# Editing a nanobody against ClpS

The target is the ATP-dependent Clp protease adapter protein ClpS from Cyclonatronum.

Target sequence: MKTIQSPGDPVSKSLFQRFSGPQEYDPENEDSFGPAEEVKDKVEEPPRYVVYLLNDDYSTFDFVVHVLVSIFRKSVEDAIRITNEVHHKGKGVCGMYTRQIAETKIMLVEEASSSAGFPLRAVMEEA

Starting nanobody, numbered sequentially along the chain: DVQLVESGGGLVQPGGSLRLSCAASESISSSVPMAWYRQGPGEQRELVAVIISPRLIFYADSVKGRFTISRDNAKNMVYLLMSNLRPEDTAVYYCNRVGKEPWGQGTQVTVSS

Computed backbone of the complex, before any changes:
Amino acid sequence: MKTIQSPGDPVSKSLFQRFSGPQEYDPENEDSFGPAEEVKDKVEEPPRYVVYLLNDDYSTFDFVVHVLVSIFRKSVEDAIRITNEVHHKGKGVCGMYTRQIAETKIMLVEEASSSAGFPLRAVMEEA
Amino acid sequence: DVQLVESGGGLVQPGGSLRLSCAASESISSSVPMAWYRQGPGEQRELVAVIISPRLIFYADSVKGRFTISRDNAKNMVYLLMSNLRPEDTAVYYCNRVGKEPWGQGTQVTVSS
Repeated sequence: MKTIQSPGDPVSKSLFQRFSGPQEYDPENEDSFGPAEEVKDKVEEPPRYVVYLLNDDYSTFDFVVHVLVSIFRKSVEDAIRITNEVHHKGKGVCGMYTRQIAETKIMLVEEASSSAGFPLRAVMEEA
Repeated sequence: DVQLVESGGGLVQPGGSLRLSCAASESISSSVPMAWYRQGPGEQRELVAVIISPRLIFYADSVKGRFTISRDNAKNMVYLLMSNLRPEDTAVYYCNRVGKEPWGQGTQVTVSS
């Protein structure tokens, strides 16, 4: 049986917050000769963060699916797929967001988990 | 390999009811989500209902309040009770574990106005 989290399932402890976000350098500026003015085509975007749900021995399959649908706005099919990944691989990707949105999603998971009596946790990692 | 056989389809009038059945060739864990899908003429297969547990069930908006998915784990059966049927419910109906292949032959439901 692989759809309900139970005592004894592997628990992933892979959680490292790293500031190694991709940055895009624009090497095309600096030429100001003649009538050609270069318009910078690229704007550095804010870092993105990937949010994961972590496996644990007590949160139910139902609760994890509910969290993915209600907080992360996943379709039911995707929520089931991600829940299976959490169960089998120790963690599952929930989405990629700006920092503030990712922090909010984590807070909402903590609130939902506490309210329901489960230890489900979310973490974020810079993409 | 688990095989799934759908049955219970047929021709009904609008407003009528049918109960579809899905028999599995071997036991499927009660914690594996099961679903009904349908495919109308010239359309892609679409999700109709999902049962994850007795407490967590999802329906497509087009069937909410009219269709009920249920499951009998002791008999390896999944059911779809369809009420207040409409012509747009005409389709071949399939059951499966969510996200899995292969598909069975399905069962034809025809709602004739």

All structures and outcomes here are computed by a prediction model, not measured, and real binding may differ.

## Step 1: S29L, S53N, L56K

In the nanobody's CDR2, Ser53 hydrogen-bonds to the target's Asp62, and Leu56 rests against Asp62 and Val65. Its Ser29, in CDR1, has no lasting contact.

These edits are predicted to weaken binding greatly. The model cannot place the variant reliably, and the starting design remains the parent sequence. Asparagine may be too long to reproduce serine's hydrogen bond, and lysine brings charge beside a nonpolar valine.

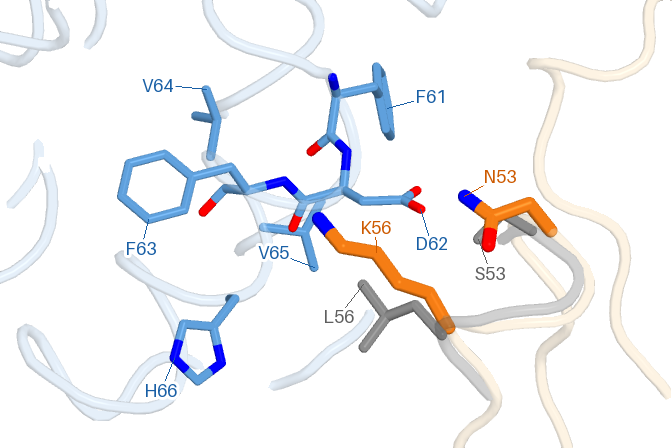
L56K and S53N on the parent's pose near target Asp62, Val65 and His66, with old side chains gray, new ones orange and target residues blue. In every panel, a dashed line is a polar contact in that particular model; a bond that most other predictions lack is treated as absent in the text.

## Step 2: S30W, I52V, V98I

The nanobody's Ile52 (CDR2) lies against target Phe61, Val65 and Ile80, and its Val98 (CDR3) against Glu77 and Ile80. Ser30 (CDR1) does not engage ClpS consistently.

The combination is computed to be favorable and becomes the parent sequence. Val52 keeps Phe61 and Val65 but trades Ile80 for Asp62, while the nanobody's Arg55 gains a salt bridge to Asp62. Ile98 keeps the same partners, and Trp30 finds none. The shorter valine may let CDR2 settle closer to Asp62, though no edit is tested alone.

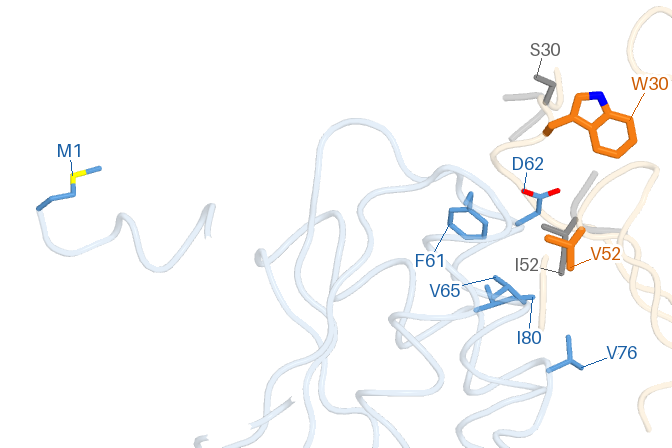
I52V and S30W, shown with target residues including Phe61, Asp62, Val65 and Ile80.

## Step 3: R55P, L56F, F58H

All three positions are in CDR2. Arg55 pairs with target Asp62, Leu56 touches Asp62, Val65 and now His66, and Phe58 covers Val65, Val69 and Val76.

By the model, this variant is far less likely to bind, and it is set aside without a dependable pose. Proline cannot form the salt bridge, phenylalanine may crowd position 56, and the more polar histidine probably suits the target's valines poorly.

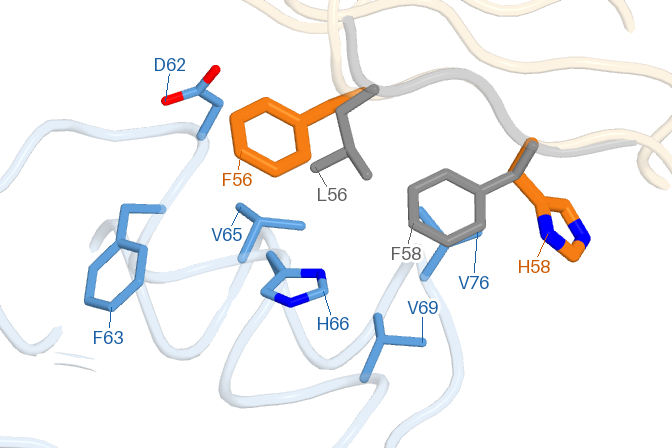
L56F and F58H on the parent's pose, beside target Asp62, Val65, His66, Val69 and Val76.

## Step 4: P33S, S53Y, L56Y

Pro33, in CDR1, sits against the target's Phe61 and Ile80. The nanobody's Ser53 and Leu56 both meet target Asp62, with Leu56 extending to Val65 and His66.

The result is far inferior by the score, so the parent sequence stands. No convincing complex emerges. Serine gives up proline's rigid, nonpolar ring, and two tyrosines may be too bulky to fit against the target's helix.

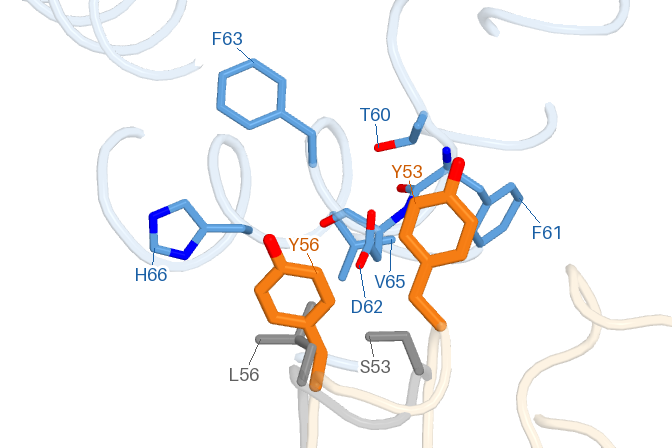
L56Y and S53Y on the parent's pose, near target Phe61, Asp62, Val65 and His66.

## Step 5: F58E, I98V, E101D

The nanobody's Phe58 lies over target Val65, Val69 and Val76, and its Ile98 touches Glu77 and Ile80. Glu101, in CDR3, has no regular partner.

The edits are computed to be strongly unfavorable and are dropped, with the binding geometry unresolved. F58E is the likeliest cause, since burying a carboxylate against valines strips away its water and offers no compensating partner.

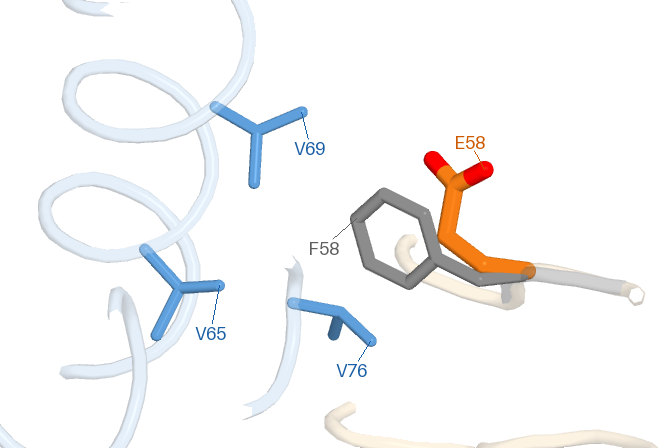
F58E on the parent's pose, facing target Val65, Val69 and Val76.

## Step 6: L56P

Only the nanobody's Leu56 changes, a residue that leans on target Asp62, Val65 and His66.

A large weakening of binding is predicted, and leucine stays. The model finds no trustworthy arrangement for the variant. Proline lacks leucine's reach and restricts the backbone, so it could both remove packing and distort CDR2.

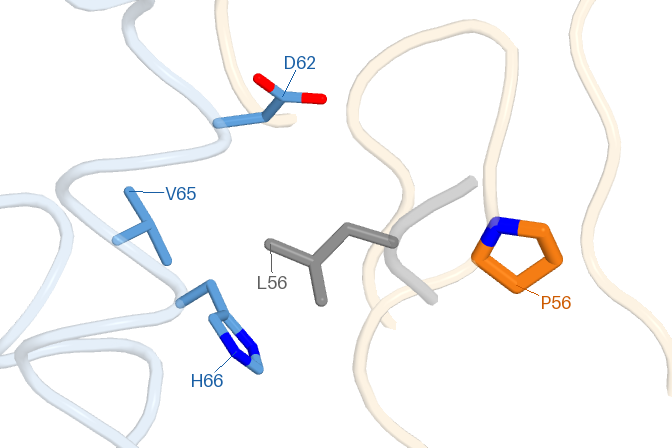
L56P on the parent's pose, next to target Asp62, Val65 and His66.

## Step 7: S31G, V50I, S53L

Ser31, in CDR1, only grazes target Phe61. In CDR2, Val50 contacts the target's Val76, and Ser53 hydrogen-bonds to its Asp62.

By the score, the variant falls far below the parent sequence, which is kept. Its placement on ClpS is uncertain. Leucine has no hydroxyl to offer the aspartate, a plausible cause, although a looser CDR1 or crowding at position 50 could contribute.

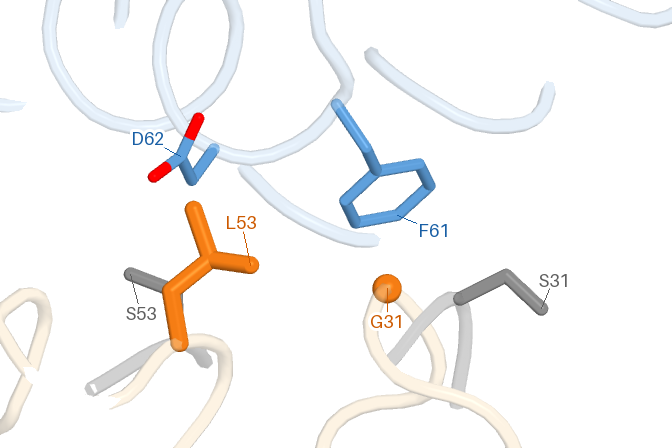
S53L and S31G on the parent's pose, with target Phe61 and Asp62.

## Step 8: V50W, L56R, F58L

The nanobody's Val50, Leu56 and Phe58 together cover the target's Val65, Val69 and Val76, with Leu56 also reaching Asp62 and His66.

The model rates binding as much less likely and gives no reliable pose, so none of these edits is retained. Tryptophan is far larger than valine, arginine adds charge, and leucine lacks phenylalanine's broad face. Together they probably spoil a close nonpolar fit.

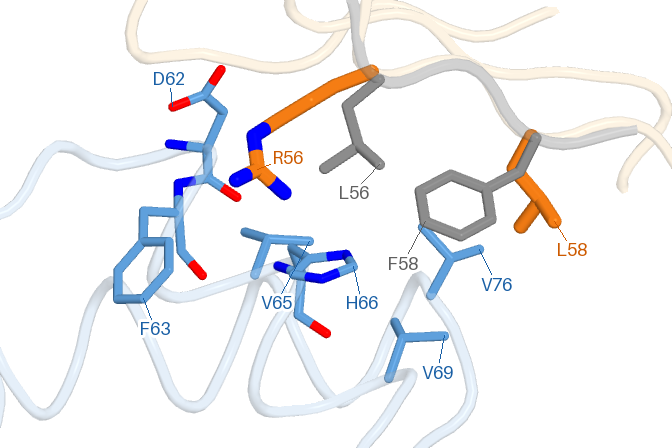
L56R and F58L on the parent's pose, near target Asp62, Val65, His66, Val69 and Val76.

## Step 9: S53N, R55Y, I98Y

The nanobody's Ser53 and Arg55 hold target Asp62 through a hydrogen bond and a salt bridge. Its Ile98 adjoins Glu77 and Ile80.

This set is predicted to weaken binding sharply and is discarded. With no clear complex to inspect, the causes are tentative: both polar links to Asp62 are altered, and tyrosine may not fit where the compact isoleucine sits.

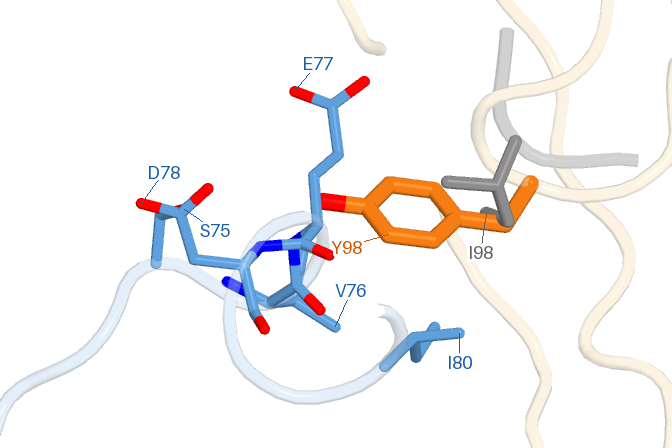
I98Y on the parent's pose, among target Val76, Glu77, Asp78 and Ile80.

## Step 10: S53D

The nanobody's Ser53, tucked against target Asp62 and hydrogen-bonded to it, changes alone.

The edit is computed to be highly unfavorable, leaving no credible pose, and serine is kept. Aspartate replaces a hydrogen-bond donor with a negative charge beside another negative charge, so repulsion is a likely explanation.

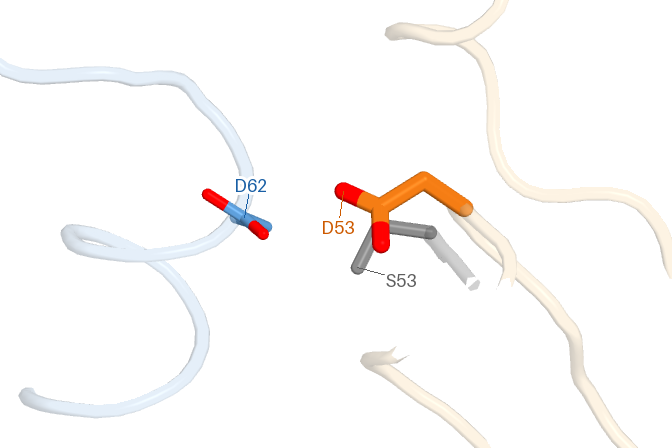
S53D on the parent's pose, beside target Asp62.

## Step 11: W30S

Trp30, in the nanobody's CDR1, has no persistent contact with ClpS. This edit restores the original serine.

The variant is superior by the score and becomes the parent sequence. Ser30 has no steady partner either, but the pose shifts, and the nanobody's Arg55 no longer holds its salt bridge consistently. The contacts do not explain the gain. It does show that the benefit of step 2 needs only I52V and V98I, or one of them.

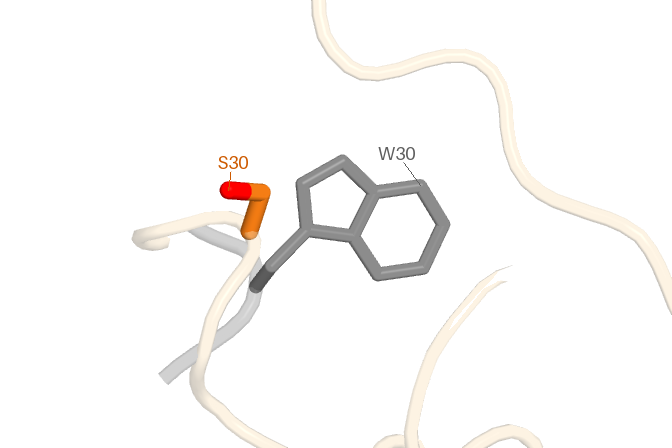
W30S with the previous nanobody laid onto the new pose, and no target residue near enough to draw.

## Step 12: S31G, S53Q, I98R

The nanobody's Ser31 brushes target Phe61, Ser53 bonds to Asp62, and Ile98 nestles against Glu77 and Ile80.

Binding becomes far less likely, by the model, and the parent sequence is unchanged. The variant has no well-defined pose. Glutamine may overshoot serine's short hydrogen bond. Arginine could in principle pair with target Glu77, but its long, charged side chain may fit badly beside Ile80.

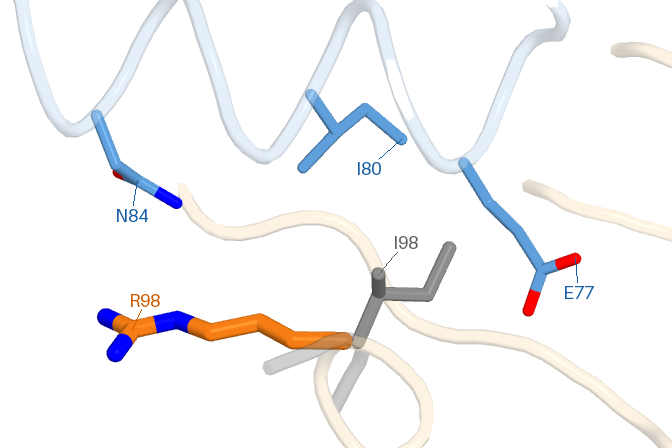
I98R on the parent's pose, near target Glu77, Ile80 and Asn84.

## Step 13: V52N, R55K, F58W

Within CDR2, Val52 contacts target Phe61, Asp62 and Val65, and Phe58 spans Val65, Val69 and Val76. Arg55 currently lacks a stable partner.

These edits prove far inferior by the score and are not carried forward. The model cannot settle on a complex. Asparagine puts a polar amide into mostly nonpolar surroundings, and tryptophan may be too large for the valine patch.

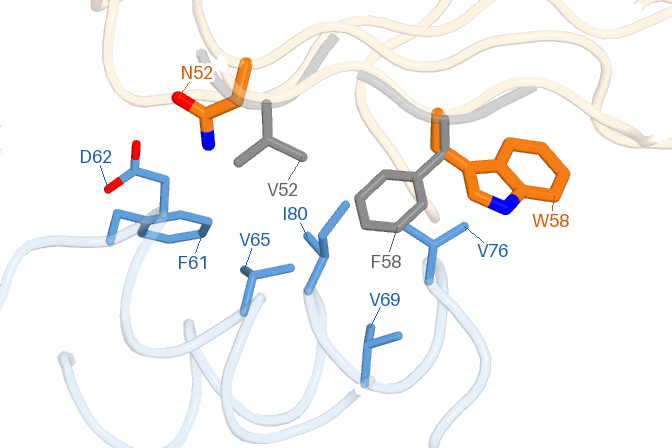
F58W and V52N on the parent's pose, with target Phe61, Asp62, Val65, Val69, Val76 and Ile80.

## Step 14: I98V, G99L, E101D

All three edits fall in CDR3. Ile98 touches target Glu77 and Ile80, while Gly99 and Glu101 make no sustained contact.

The combination is predicted to strengthen binding and becomes the parent sequence. Val98 retains both partners, Leu99 now lies against target Glu77 and Arg81, and Asp101 stays unengaged. The pose shifts, and the framework's Tyr37 loses its packing against Glu77.

Leucine probably adds buried surface along the nonpolar stems of the two charged residues, though its effect is not isolated. I98V and E101D also appeared in step 5, which strengthens the suspicion that F58E caused that loss.

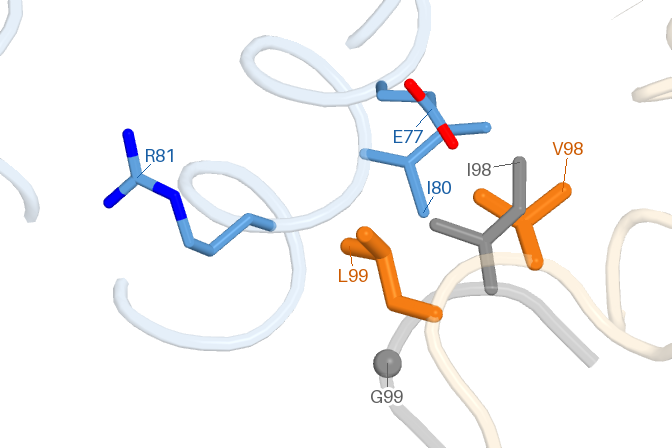
I98V and G99L beside target Glu77, Ile80 and Arg81.

## Step 15: P33R, R55A, L99I

The nanobody's Pro33 meets target Phe61 and Ile80, its Arg55 once again forms a salt bridge with Asp62, and its Leu99 lies along Glu77 and Arg81.

The computed effect is very unfavorable, with no dependable pose, and the edits are rejected. Arginine brings bulk and charge to a nonpolar site, alanine removes the salt bridge, and isoleucine branches closer to the backbone than leucine. Any of these could contribute.

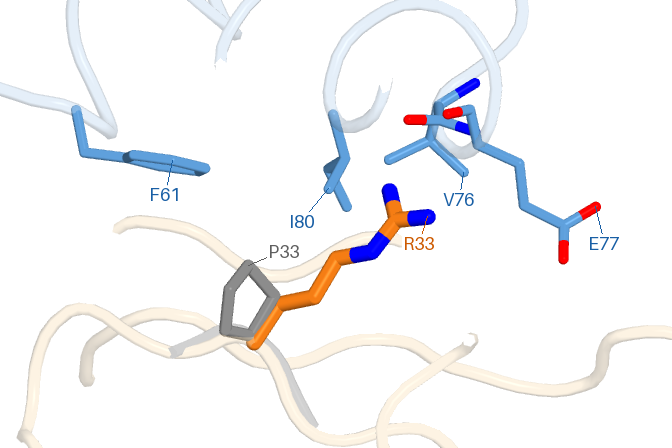
P33R on the parent's pose, near target Phe61, Val76, Glu77 and Ile80.

## Step 16: S31T, S53G, V98I

The nanobody's Ser31 skims target Phe61, Ser53 hydrogen-bonds to Asp62, and Val98 abuts Glu77 and Ile80.

The model makes this variant much less likely to bind and cannot position it reliably, so the parent sequence holds. Isoleucine was accommodated at position 98 earlier, which points toward glycine's missing hydroxyl, although Thr31 or crowding beside Leu99 could also matter.

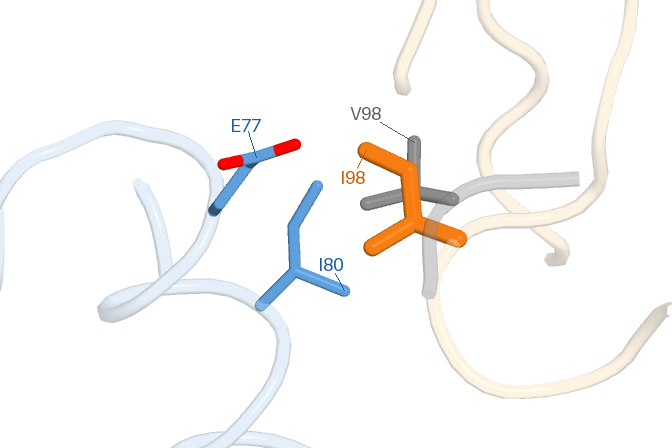
V98I with target Glu77 and Ile80.

## The resulting design

The best design comes from step 14 and differs from the start by I52V, G99L and E101D. It is far superior to the start by the score, and its interface is modelled with confidence.

Final sequence: DVQLVESGGGLVQPGGSLRLSCAASESISSSVPMAWYRQGPGEQRELVAVIVSPRLIFYADSVKGRFTISRDNAKNMVYLLMSNLRPEDTAVYYCNRVLKDPWGQGTQVTVSS

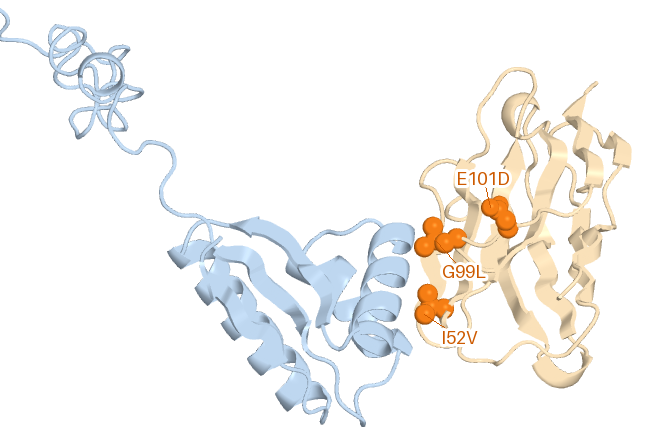
The whole final complex, with ClpS pale blue, the nanobody pale orange and side chains that differ from the start as orange spheres.

## What ClpS wants from a binder

The predictions favor close nonpolar packing on the target's helices. The nanobody's Pro33 and Val52 meet target Phe61, with Pro33 also reaching Ile80. Its Val50, Leu56 and Phe58 cover target Val65, Val69 and Val76, which appear to suit medium-sized aliphatic side chains and a phenyl ring.

At target Asp62, the model favors a small hydrogen-bond donor, the nanobody's Ser53, backed by a less constant salt bridge from Arg55. Every variant lacking Ser53 fares far worse, though only aspartate is tested alone.

Around target Glu77, Ile80 and Arg81, the favored CDR3 has valine or isoleucine at position 98, and the best design pairs valine with Leu99. The framework also meets Glu77, through packing by Leu47 and a hydrogen bond from Tyr37.

The predictions argue most directly against aspartate at nanobody position 53, proline at 56 and, less strongly, tryptophan at 30. Combined edits also suggest avoiding charged, polar or oversized side chains over the nonpolar patch.